Student: The target is a RanBP2-type domain-containing protein from Vibrionaceae: MSLVQVYSASNSLEAHSLKGMLESEGIEVILKGESLSSATGELPADVMAVTLWVASEREAVARKALDTYEAQSSTVWLCGACQEENGGNFEICWQCGTPRAEIE

The starting design is a 76-residue minibinder: HNYEREKKRLINMAFPAMYYIIKRLIISEKIKEILLEEFRKKIKKVKGLGYKKLEKELVKIFLEQKKIVEEIAKNQ

This is the structural model for those sequences.
Amino acid sequence: MSLVQVYSASNSLEAHSLKGMLESEGIEVILKGESLSSATGELPADVMAVTLWVASEREAVARKALDTYEAQSSTVWLCGACQEENGGNFEICWQCGTPRAEIE
Amino acid sequence: HNYEREKKRLINMAFPAMYYIIKRLIISEKIKEILLEEFRKKIKKVKGLGYKKLEKELVKIFLEQKKIVEEIAKNQ
Repeated sequence: MSLVQVYSASNSLEAHSLKGMLESEGIEVILKGESLSSATGELPADVMAVTLWVASEREAVARKALDTYEAQSSTVWLCGACQEENGGNFEICWQCGTPRAEIE
Repeated sequence: HNYEREKKRLINMAFPAMYYIIKRLIISEKIKEILLEEFRKKIKKVKGLGYKKLEKELVKIFLEQKKIVEEIAKNQ
């Protein structure tokens, strides 16, 4: 099995979030660099990113899912019920569970 | 120095990812709602923290919830 890098996450939360989403679609993900936060003084500063790796057979599917995530991650919407800010890639408010109020 | 927008970005990484994982499970919709509500409660308890602490706590609660979700899926 050969692994290819498909994403470089800016932090561990992003890395684990994406790993969980890909795994829910049946794509196994290996994270590299995650333990750096506990050992940062021992590694070069330019090796601080957590990277996501998949089997080469899964590269196309994984990249497509990640492109969708990136395309939606920069938008936000406000919940009509509780006014909380939510990411544009989801249809339910994280704070209160009210569906995105969109019609028009 | 106000990191409120960056802190919201962290939550908008974690919750949508967990929502996606839970919604794809083959389990009852009632259980999905309970899992999502439990995760919401965990986020609400930590959202007032500063950015660095919030990031670490969100990783912790995300992995905790993911483990619970995986245990439930395994037993189905």

How does it sit?

Tutor: Helix 1 lies across target L13, S17, M21, F90 and W94. Helix 2 meets the target loop at W94 and Q95, and helix 3 touches target L13 and H16. All structures and binding outcomes here are predicted, not measured.

Student: Binder K56, in helix 3, has no lasting target contact. Is K56->R worth pursuing?

Tutor: Not for binding, which is predicted to be unchanged. Arginine finds no partner either, so K56 stays.

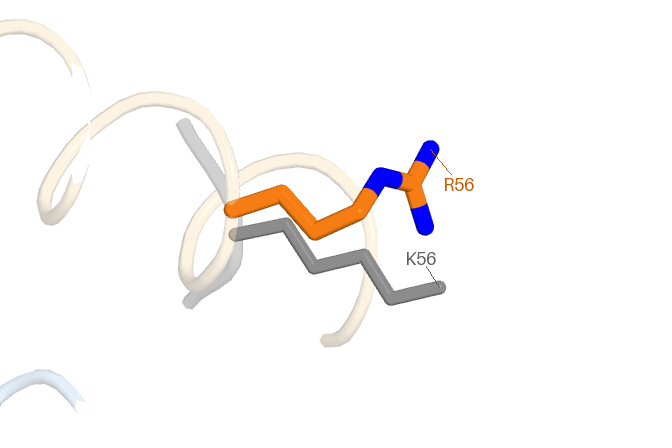
K56->R, with no target residue close enough to draw; close-ups show old side chains gray, new ones orange and target residues blue. These views use one predicted model apiece and draw its polar contacts as dashes; the discussion ignores those that don't recur across predictions.

Student: Binder P16, in helix 1, rests against target F90. Does P16->G hold the target more firmly?

Tutor: Yes, more firmly in the prediction, and this becomes the working design. Glycine only grazes target F90 and I92, while binder K8 and N12 reach target W94. Removing proline may relieve strain in the helix.

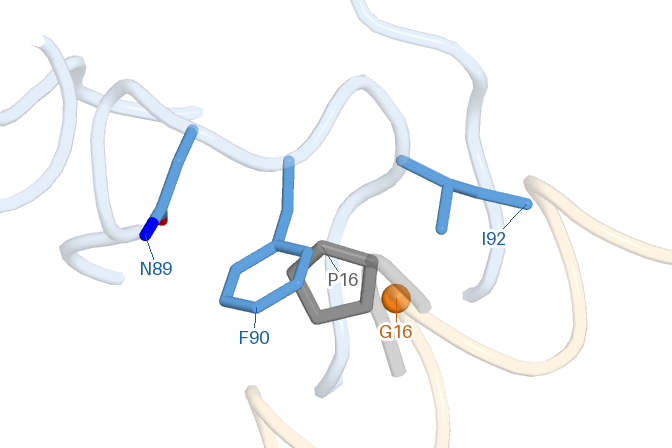
P16->G beside target N89, F90 and I92.

Student: Neighboring F15 touches target I92, C93, W94 and G97. Would F15->H make binding worse or better?

Tutor: Neither, as modelled. Histidine keeps target I92 and W94, which may be enough.

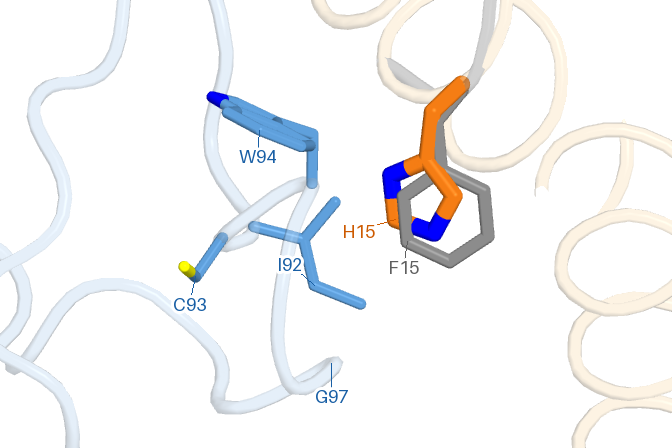
F15->H beside target I92, C93, W94 and G97.

Student: At the same spot, is F15->Y expected to keep, gain or lose binding?

Tutor: Likely to keep it. Tyrosine retains target I92, C93 and G97 but not W94. This loop seems to accept various rings; F15 stays.

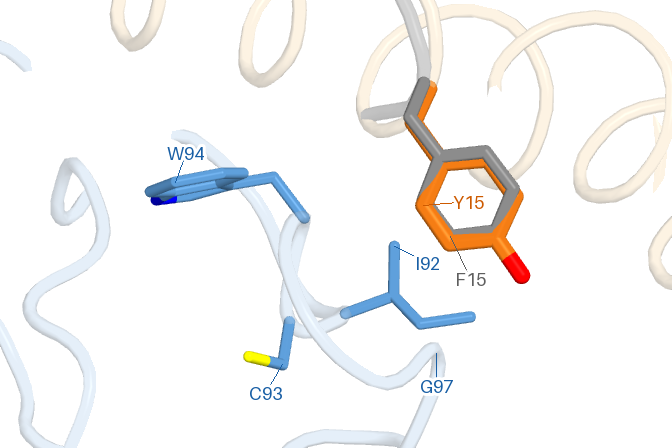
F15->Y beside target I92, C93, W94 and G97.

Student: Binder Y20, in helix 1, touches target M21 and hydrogen-bonds to target E25. How does Y20->F stack up against the working design?

Tutor: Roughly level in predicted binding, so Y20 stays. Phenylalanine touches both without the hydrogen bond, suggesting the hydroxyl adds little.

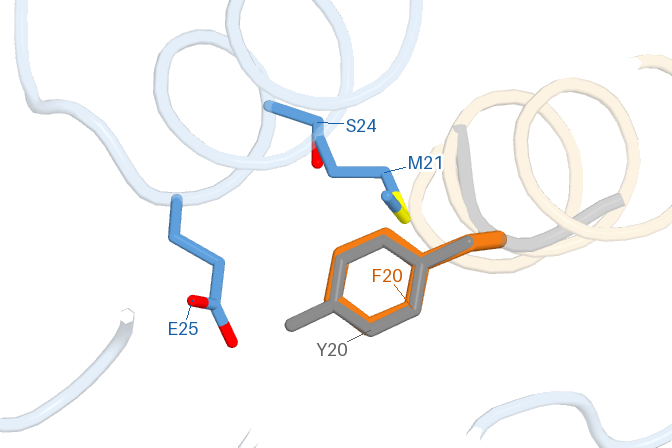
Y20->F beside target M21, S24 and E25.

Student: Binder L58, in helix 3, leans on target L13. Is L58->K worth pursuing?

Tutor: No, it is predicted to bind far worse. Lysine still reaches target L13, but probably pays for burying its charge against a hydrophobic side chain.

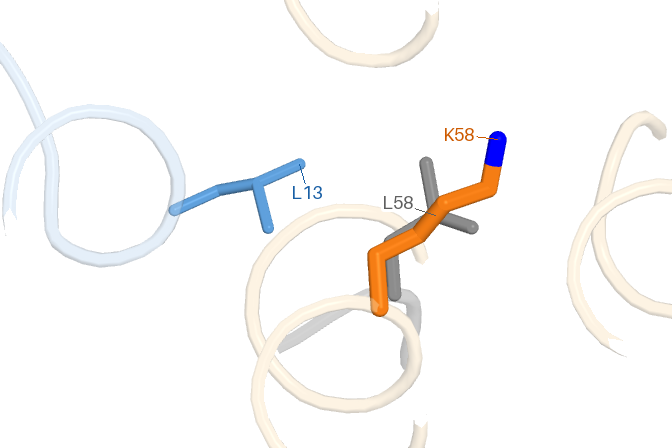
L58->K beside target L13.

Student: In helix 1, binder K8 forms a salt bridge with target E84 and touches target W94, while G16 grazes target F90 and I92. Does K8->W/G16->M bind more firmly?

Tutor: No, less firmly by prediction. The binder shifts, with tryptophan against target V76 and E85 through G87, and methionine against target F90. Losing the salt bridge or adding bulk could be responsible; this step cannot separate them.

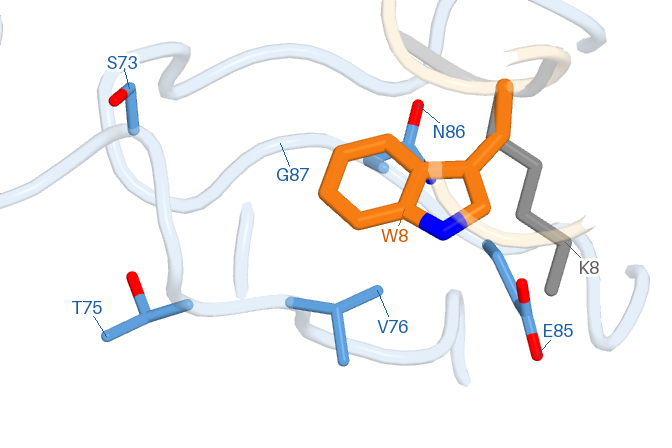
K8->W, with the old binder overlaid on the new pose, near target V76, E85, N86 and G87.

Student: Binder A14, in helix 1, touches target L13, and E55, in helix 3, touches target N11. Would A14->H/E55->P be worse or better?

Tutor: Far worse, as computed. Histidine still meets target L13, which proline only brushes. Crowding by histidine and helix disruption by proline are both plausible.

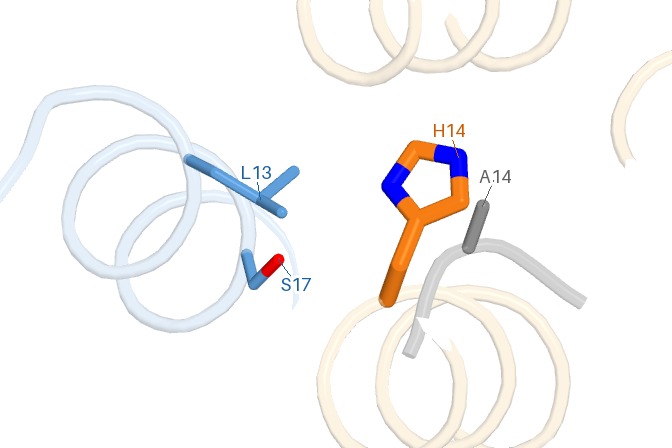
A14->H beside target L13 and S17.

Student: Binder G16 skims target F90 and I92, and Y20 meets target M21 and E25. Should G16->L/Y20->N keep, gain or lose binding?

Tutor: It is expected to keep it, and is not adopted. In a shifted pose, leucine reaches target S17, Y69 and F90, and asparagine meets target G20. Position 16 can apparently take some bulk, at least in this pairing.

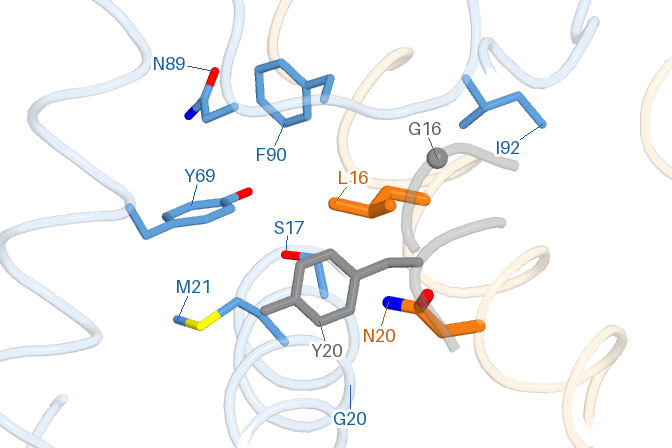
G16->L/Y20->N among target S17, G20, M21, Y69 and F90.

Student: Binder M13, in helix 1, contacts target L13, E14, S17 and F90. How does M13->I compare with the working design?

Tutor: Ahead in predicted binding, so it is carried forward. Isoleucine keeps only target E14, but binder N12 gains a hydrogen bond to the backbone of target E85, and binder F15 reaches target F90. The shorter side chain may let the helix settle differently, though binder K8 loses its salt bridge.

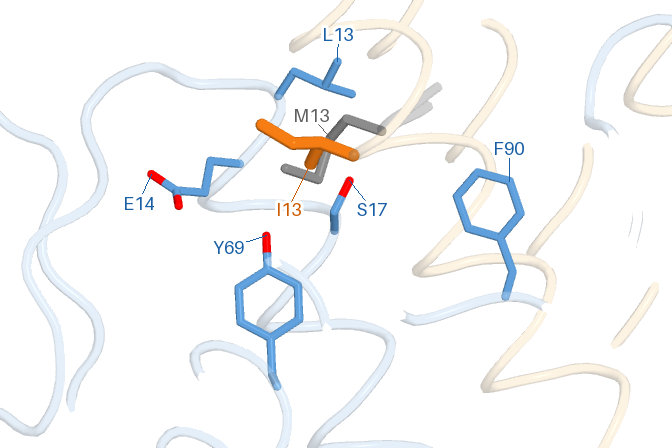
M13->I beside target L13, E14, S17, Y69 and F90.

Student: Binder I13 now touches target E14, and A17, a turn along, meets target S17 and M21. Is I13->F/A17->F worth pursuing?

Tutor: No, predicted binding is far worse. F13 keeps target E14 and F17 adds target L18 and Y69, so contacts alone don't explain it. Perhaps the rings are too large where the helices approach closely.

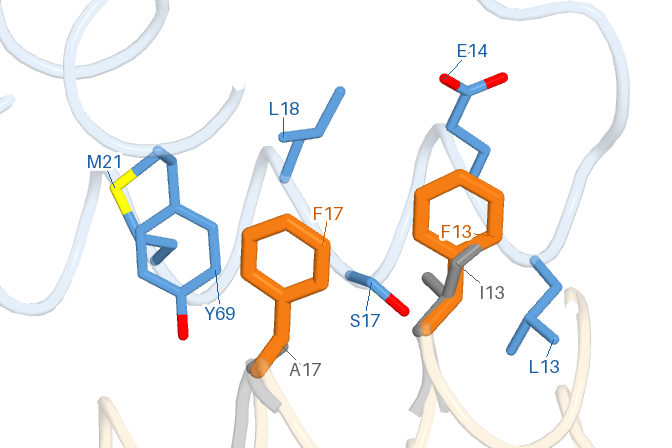
I13->F/A17->F among target E14, S17, L18, M21 and Y69.

Student: Binder N12 hydrogen-bonds to the target backbone at E85 and G87 and touches target N86 and F90. A17 sits against target S17 and M21. Does N12->L/A17->G grip more firmly?

Tutor: Yes, the modelled grip is firmer, and both changes enter the working design. Leucine lies against target N86 and W94, and the backbones of binder G17 and I13 hydrogen-bond to target S17. Hydrophobic packing, a closer approach, or both may help.

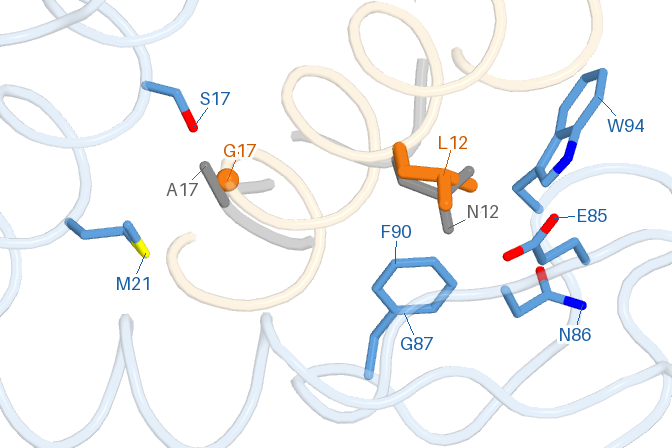
N12->L/A17->G among target S17, M21, N86 and W94.

Student: Binder R9, in helix 1, has no consistent target partner. Would R9->Q hurt or help?

Tutor: Neither, by prediction. Glutamine also stays unengaged, and R9 remains.

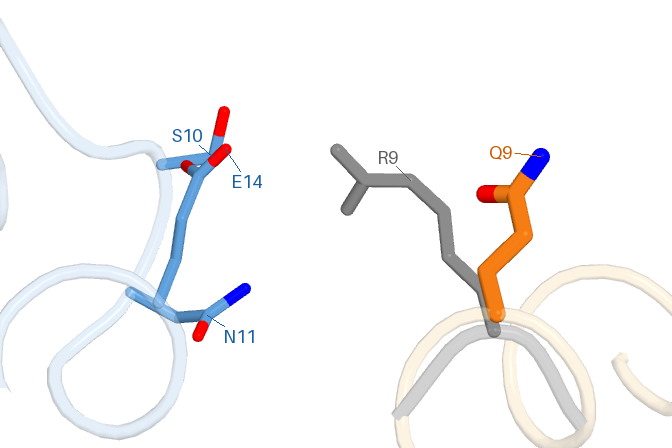
R9->Q near target S10, N11 and E14.

Student: Binder R24, farther along that helix, forms a salt bridge with target E25. What is expected of R24->K?

Tutor: It is likely to keep binding. Lysine preserves the bridge and touches target S24, so either positive residue seems to serve. R24 stays.

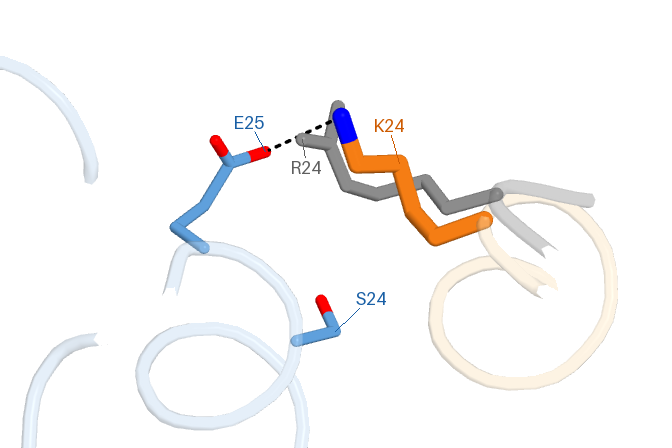
R24->K beside target S24 and E25.

Student: Binder I13 contacts target L13, E14 and S17, and R40, in helix 2, lies on target W94 and Q95. How does I13->V/R40->A stack up?

Tutor: Roughly level as computed, so neither is kept. Valine, also beta-branched, preserves isoleucine's contacts, and alanine still touches target W94. The long arginine appears dispensable here.

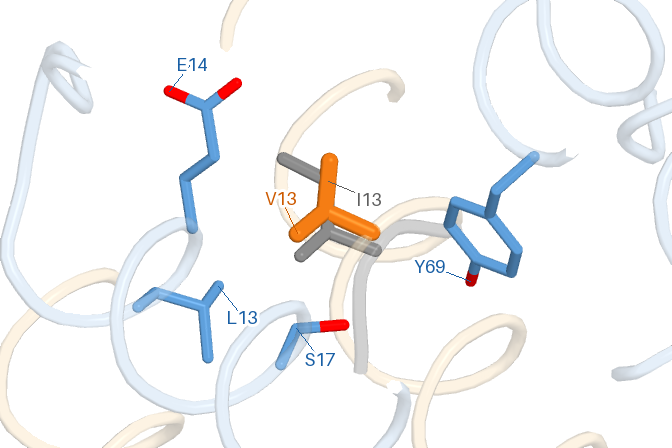
I13->V beside target L13, E14, S17 and Y69.

Student: Binder E55 touches target N11 and hydrogen-bonds to the backbone of target S12. Is E55->Y worth pursuing?

Tutor: Not for binding; the prediction is about the same, and E55 stays. Tyrosine keeps both interactions and adds target L13, suggesting the negative charge is unnecessary.

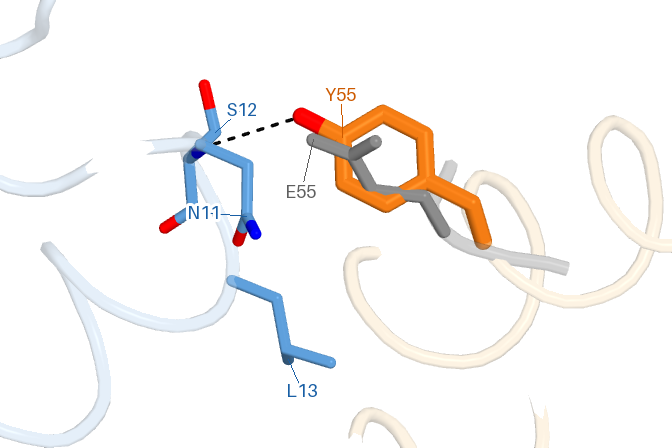
E55->Y beside target N11, S12 and L13.

Student: Binder F15 nestles against target F90, I92 and W94, and K44, in helix 2, hydrogen-bonds to the backbone of target Q95. Does F15->V/K44->V hold more firmly?

Tutor: No, less firmly as modelled. V15 loses target I92, and V44 touches target W94 and Q95 without the hydrogen bond. Either loss could matter.

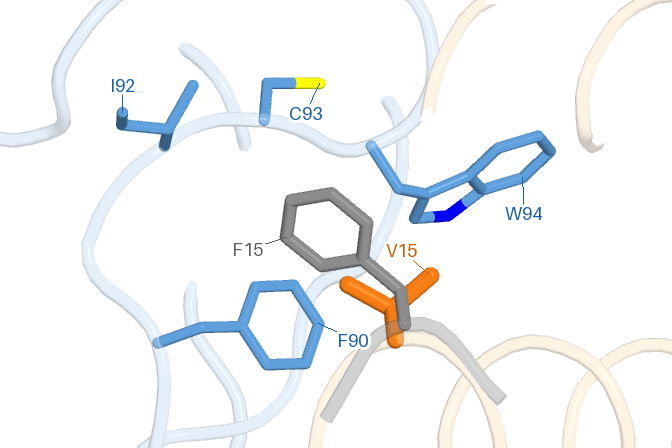
F15->V beside target F90, I92, C93 and W94.

Student: Which design comes out best?

Tutor: The one carrying N12->L/M13->I/P16->G/A17->G, predicted to bind far better than the start, with a confidently modelled interface: HNYEREKKRLILIAFGGMYYIIKRLIISEKIKEILLEEFRKKIKKVKGLGYKKLEKELVKIFLEQKKIVEEIAKNQ

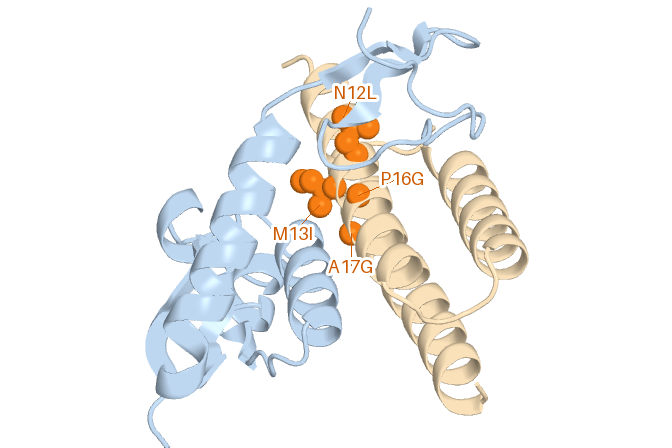
The final complex, with the target pale blue, the binder pale orange and side chains that differ from the start as orange spheres.

Student: So what does this target want from a binder?

Tutor: The predictions favor a compact face on helix 1: a beta-branched residue at 13, glycine over proline at 16, and leucine at 12 together with glycine at 17. They favor hydrophobic cover for target L13 from binder L58. Rings at binder 15 suit the target loop around I92 and W94, which binder K44 also holds through target Q95. Near target M21 and E25, tyrosine or phenylalanine serves at binder 20, and arginine or lysine at 24.

They disfavor lysine at 58 and, with the blame unresolved within each pair, large rings at 13 and 17, histidine at 14 with proline at 55, tryptophan at 8 with methionine at 16, and valines at 15 and 44.